Side-chain choices for an antibody against toxin RelG

The target, the bacterial toxin RelG: MNYQVIFTQAAMRELRKLDRYVASMITSWIRKNLEGCSNPRQHGKSLTAAHSGKWSYRIGCYRLLADIQDDKILILILNVGDRKEIYKKTSTVNETF

The starting antibody Fv: VH: QVQLVQSGAEVKKPGASVKVSCKGSGYNFKYSHMHWVRQAPGQRLEWIGEILVKIGLARYNQKFKGRVTLTVDISASTAYMELSSLRSEDTAVYYCARLDMDKKAYDIWGQGTLVTVSS VL: DVVMTQSPLSLPVTPGEPASISCRSSQSLQDAPGVYLLNWYLQKPGQSPQLLIYGASNRFSGVPDRFSGSGSGTDFTLKISRVEAEDVGVYYCMQATYIPDTFGQGTKVEIK

The predicted pose of the binder on its target:
């Protein structure tokens, strides 16, 4: 059981705006911890507010907002951003720190 | 053995396009970062752009604005650089190079591909 | 773009003697405290460039200890303590702190 990681167009645009080495660090973390994994929930935590069922991964001060689709063995990365910025983009999403 | 093997030399006319391939072997190509650099005769090395292979995220030197496209074929472990609207000043040796992310330096280079643009 | 300026551009040397190459950037290459993304490459005749020094002062794996890099901010130096015949070629500094990556003009090292 090997989960595949896919990025939305929004997440791709956000990665492109990040510092090149930050973007590389984030994609390296995804490769090490998420791509091909058997347990996509070994890292990160569930989101609580109006976006119950979504998942958040932490990489330093950056966050990945994800939709884990177990029926497709898929981790869909919805958004990527700085901790402060990702909350502004999804005003209905609250992540406990 | 880690290596990058590029496609062969090309002769093109002005206004044409060229697509150079770079096949990686001996390492995990899918999770690598590929850079493209060229060297015109008697000139310094010049950065063209980079691509994060897994996600296809490319960044380009603005000097080539709109003329360069970087792509990858993960199943073939091959990166491509396409340069359009060729001019005589695009005559150069084109290199692919792998970025070592910890060192932030190019640790493996392809053998180079000579592209000649002449009328 | 960050302009990289090398000096000298041509460096004829006698085997066994030291060589020194200067590289200056138009702005600081600091990526983090004490970290400067300045790399040195050697292009031997008829070959692709090869990595010698990364992060201003770190020798790449397999590079002889006669090569050393130093510097900070905007001023960097590559030194070869005893030049050997196999060291001939063109040496380039490159900055990786800012997009686009930029290279110096090259310093051609050749035996007198």

The site is a largely helical stretch of RelG from Met12 to Arg31, along with Phe7 on a strand and Glu35. At the start, CDR-H2 lies against Phe7, Met12, Leu15 and Arg16, while both antibody chains meet Arg20 and Tyr21. Antibody residues carry the label VH or VL and are numbered sequentially along each chain; unlabelled residues belong to RelG. Nothing here is measured: structures and outcomes alike are computed predictions.

In the first round, the claim is that changing VL aspartate 31 to tyrosine impairs recognition of RelG. True? Not true; predicted recognition improves greatly. The aspartate, in CDR-L1, only grazes Tyr21. Tyrosine rests against Asp19 and Tyr21 and hydrogen bonds to Asp19. The gain probably comes from adding an aromatic surface while removing a negative charge near an acidic target residue. This variant becomes the running best.

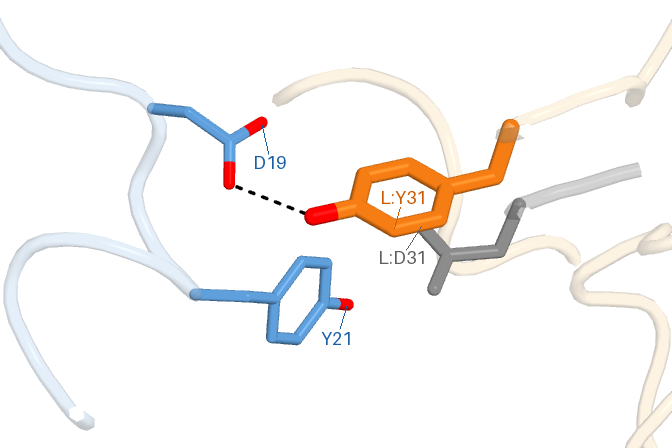
VL aspartate 31 to tyrosine beside Asp19 and Tyr21, with the old side chain gray, the new one orange and target residues blue. Dashes in these pictures mark polar contacts in a single prediction; the discussion ignores those that don't recur across predictions.

Is binding lower or higher after changing VL alanine 96 to proline? Neither; it is predicted to be essentially the same. The CDR-L3 backbone here keeps its hydrogen bond to Tyr21 and adds one to Arg20. Elsewhere, VH Arg59 settles against Arg16, but VL Leu37 loses contact with Tyr21. These shifts may cancel, and alanine stays.

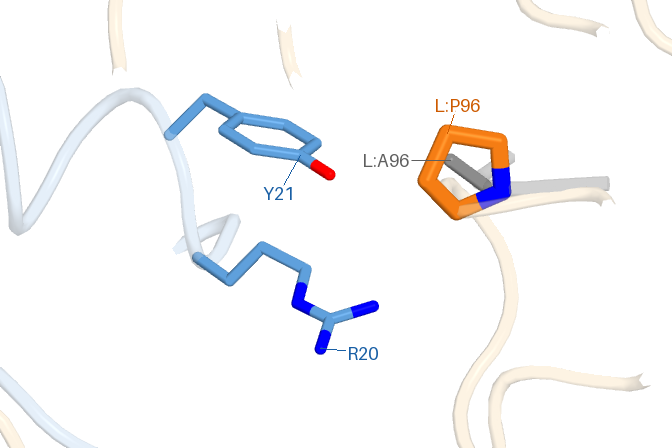
VL alanine 96 to proline, with Arg20 and Tyr21.

Would changing VL isoleucine 99 to glutamine make the antibody hold RelG more firmly? No, about as firmly as before in the model. Isoleucine, in CDR-L3, leans on Arg20, whereas glutamine finds no lasting partner. That contact may be minor, or offset by new packing of VH Lys54 against Glu35 and VH Arg59 against Arg16. The running best stands.

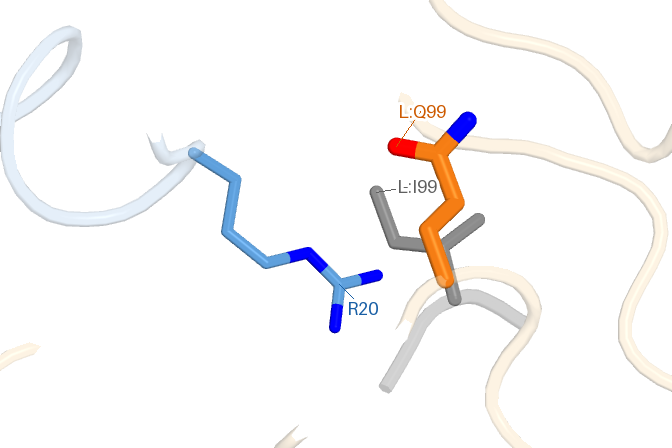
VL isoleucine 99 to glutamine, with Arg20.

Does changing VL isoleucine 99 to methionine enhance binding? No, predicted binding is about unaltered. Methionine only brushes Arg20, while VH Glu50 gains packing against that arginine. Together with the previous round, this suggests that the isoleucine's contact is dispensable, though it remains in the design.

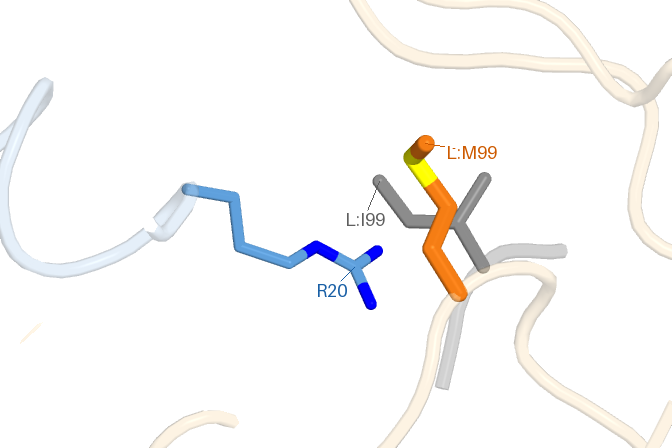
VL isoleucine 99 to methionine, with Arg20.

How does changing VH leucine 52 to serine affect recognition? Predicted recognition suffers badly. Leucine, in CDR-H2, sits against Ala23. With serine, the model cannot place the antibody reliably, so there are no new contacts to interpret. A small polar side chain plausibly leaves a gap against the helix or gives the loop less support. Leucine stays.

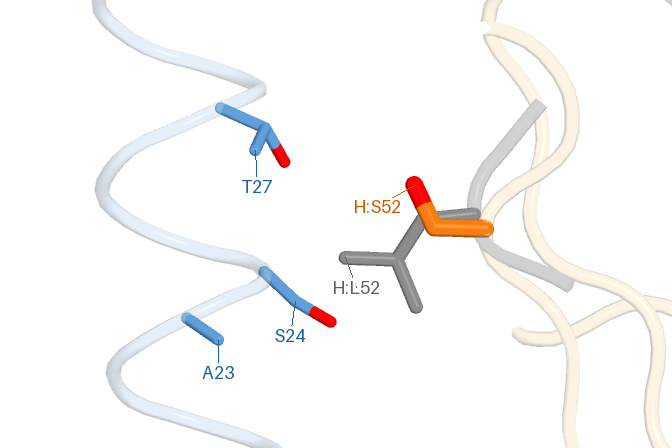
VH leucine 52 to serine, with Ala23, Ser24 and Thr27.

Suppose someone says that changing VL tyrosine 98 to phenylalanine impairs recognition. True? Not true; computed recognition stays steady. Either ring at this CDR-L3 position makes only glancing contact with Arg20, so the hydroxyl seems to contribute little. The mutation is not carried forward.

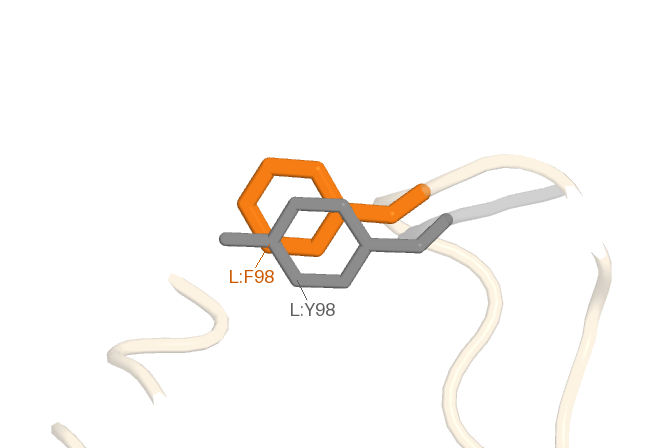
VL tyrosine 98 to phenylalanine, with no target residue near enough to draw.

Is binding lower or higher after changing VH leucine 99 to phenylalanine? Higher, by prediction. Leucine, in CDR-H3, scarcely reaches Tyr21, but phenylalanine packs against it. VH Met101 now meets Tyr21 too, although VL Tyr31 loses its packing against Asp19. The larger, aromatic side chain appears to enclose the target's tyrosine more fully. This mutation joins VL Tyr31 in the running best.

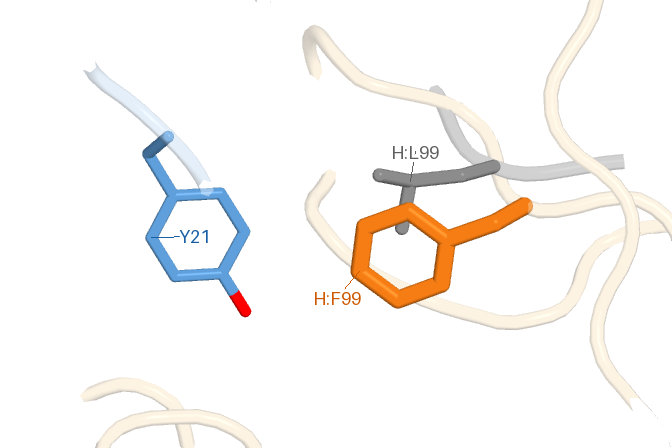
VH leucine 99 to phenylalanine, with Tyr21.

Would the antibody hold on more firmly after changing VH methionine 101 to phenylalanine? No, less firmly, the model predicts. Methionine, in CDR-H3, lies against Tyr21 and Ser24. Phenylalanine keeps both and adds Met25, so the contacts alone do not explain the loss. Perhaps a rigid ring fits less comfortably than a flexible chain. Methionine is retained.

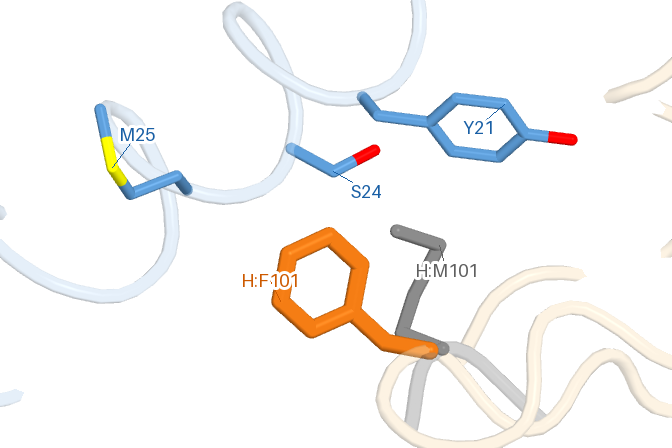
VH methionine 101 to phenylalanine, with Tyr21, Ser24 and Met25.

Does changing VL tyrosine 31 to alanine enhance binding? No, it sharply reduces predicted binding. The hydrogen bond to Asp19 and the packing against Tyr21 disappear, and alanine makes no stable contact in their place. Since alanine is also uncharged, the tyrosine's value likely goes beyond removing the original aspartate's charge. Tyrosine stays.

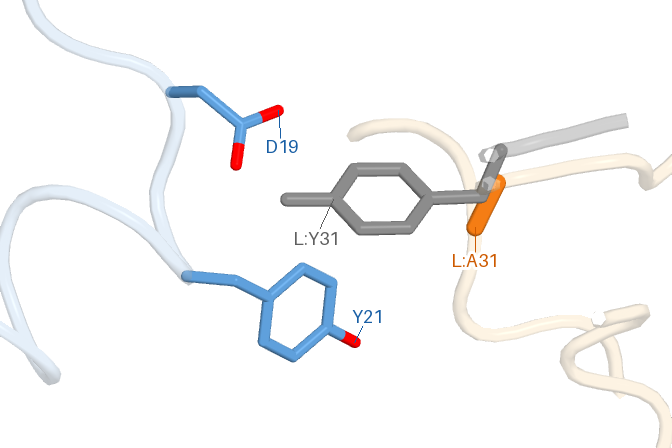
VL tyrosine 31 to alanine, with Asp19 and Tyr21.

What happens to recognition on changing VH lysine 104 to isoleucine? It is predicted to suffer greatly. Both side chains contact Tyr21 from CDR-H3. With isoleucine, VH Met101 loses Tyr21, while VL Tyr31 regains packing against Asp19. These shifts hardly explain so large a drop, though the branched shape or the missing charge may disturb the loop. Lysine is kept.

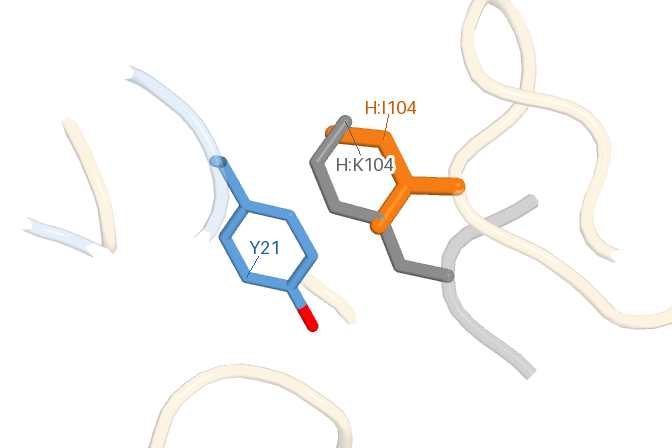
VH lysine 104 to isoleucine, with Tyr21.

Is it true that changing VH tyrosine 31 to glycine impairs recognition? No; modelled recognition holds about steady. This tyrosine, in CDR-H1, rests on RelG's Arg31, which glycine hardly reaches. Meanwhile VH His33 gains a hydrogen bond to Ser24 and VH Ile55 meets Thr27, which may compensate for the missing ring. The running best is unchanged.

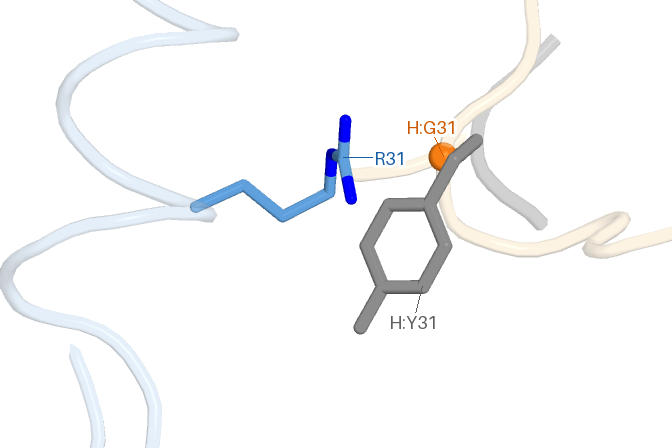
VH tyrosine 31 to glycine, with RelG's Arg31.

Is binding lower or higher after changing VH methionine 101 to glycine? Lower, in the prediction. Glycine gives up Tyr21 and only skims Ser24, and VH Leu57 loses Met12. VH Lys30 gains a salt bridge to Glu35, and VH Tyr31 gains packing and a hydrogen bond there, apparently without making up the difference. With phenylalanine also worse, methionine seems to offer a suitable mix of reach and flexibility, and it stays.

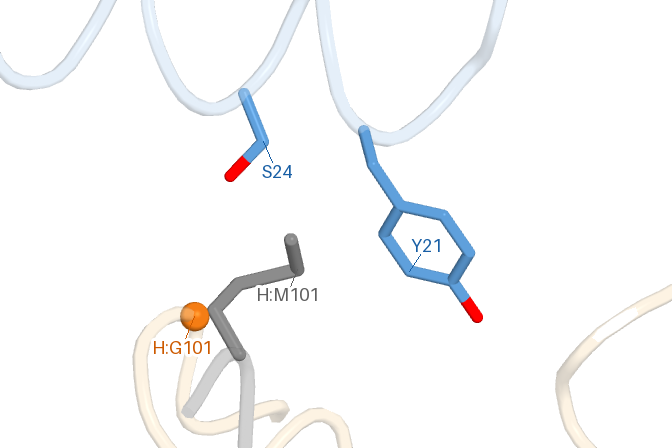
VH methionine 101 to glycine, with Tyr21 and Ser24.

Would changing VH leucine 52 to glutamine give a firmer hold? No, the expected hold is far weaker. In the running best, leucine only lightly touches Ser24 and Thr27, yet the glutamine variant has no dependable binding arrangement. Polar replacements both small and large fare poorly, which suggests that a hydrophobic side chain here supports the shape of the binding surface. Leucine again stays.

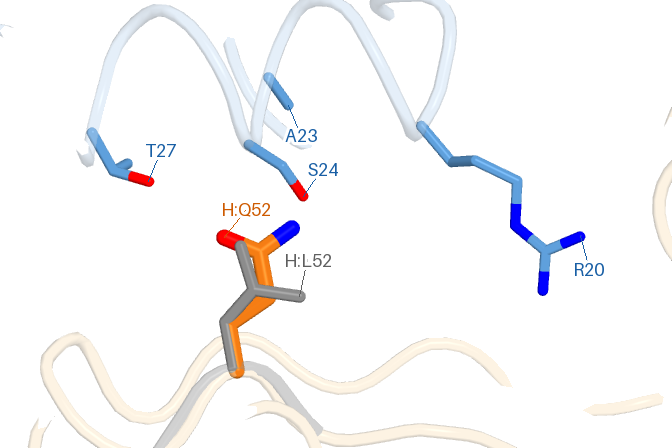
VH leucine 52 to glutamine, laid onto the earlier design's pose, with Arg20, Ala23, Ser24 and Thr27.

Does changing VH glutamate 50 to tyrosine enhance binding? No, it greatly reduces computed binding. Glutamate, in CDR-H2, forms a salt bridge with Arg20, while the tyrosine variant cannot be positioned with confidence. A bulky neutral ring removes the charge pairing and may also crowd the arginine. Glutamate is retained.

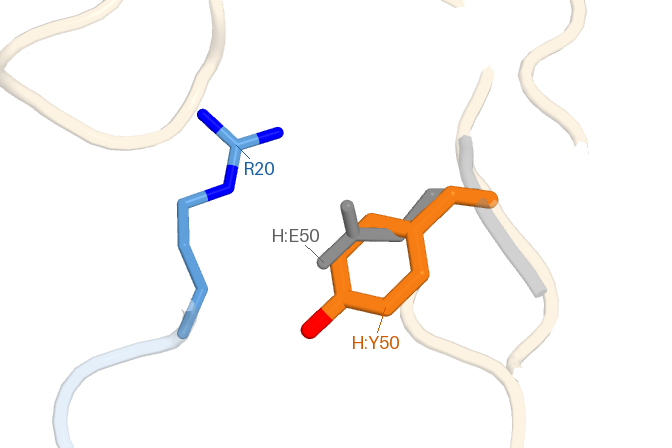
VH glutamate 50 to tyrosine, laid onto the earlier design's pose, with Arg20.

What does changing VH lysine 54 to glutamate do to recognition? Predicted recognition improves greatly. Lysine, in CDR-H2, forms a salt bridge with Glu35; glutamate instead lies against Arg31 and pairs with its charge. VH His33 also gains a hydrogen bond to Ser24, and VH Leu52 and VH Ile55 both pack against Thr27. Switching partners plausibly seats the loop more snugly on the helix. The mutation is kept.

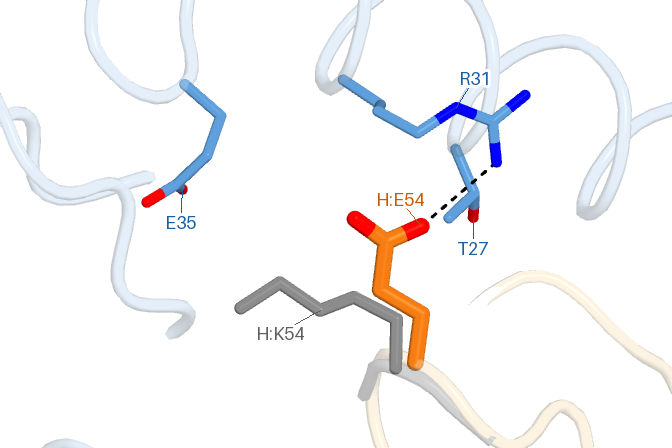
VH lysine 54 to glutamate, with Thr27, Arg31 and Glu35.

The best design overall combines VL aspartate 31 to tyrosine, VH leucine 99 to phenylalanine and VH lysine 54 to glutamate. It is predicted to bind far better than the start, with a confidently modelled interface.

Its sequence: VH: QVQLVQSGAEVKKPGASVKVSCKGSGYNFKYSHMHWVRQAPGQRLEWIGEILVEIGLARYNQKFKGRVTLTVDISASTAYMELSSLRSEDTAVYYCARFDMDKKAYDIWGQGTLVTVSS VL: DVVMTQSPLSLPVTPGEPASISCRSSQSLQYAPGVYLLNWYLQKPGQSPQLLIYGASNRFSGVPDRFSGSGSGTDFTLKISRVEAEDVGVYYCMQATYIPDTFGQGTKVEIK

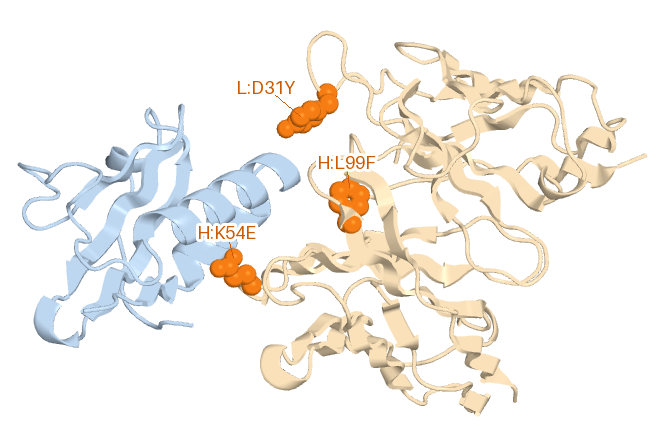
The whole final complex, with RelG pale blue, the antibody pale orange and the side chains that differ from the start as orange spheres.

Against RelG, the predictions favor acidic partners for Arg20 and Arg31: VH Glu50 and VL Asp101 at the former, VH Glu54 at the latter. Around Tyr21 they favor aromatic rings at VL 31 and VH 99, the first also able to hydrogen bond to Asp19, together with the long, flexible VH Met101 and VH Lys104. Along the helix they favor hydrophobic leucine at VH 52. VH Ile55 and VH Leu57 cover the Phe7, Met12 and Leu15 patch, and VH Arg59 hydrogen bonds to the target backbone, although these, like VL Asp101, are untested by mutation.

VL 96, VL 98, VL 99 and VH 31 tolerate the replacements tried, without clear predicted gain. The predictions argue against serine or glutamine at VH 52, tyrosine at VH 50, lysine at VH 54, isoleucine at VH 104, glycine or phenylalanine at VH 101, and short side chains at VL 31.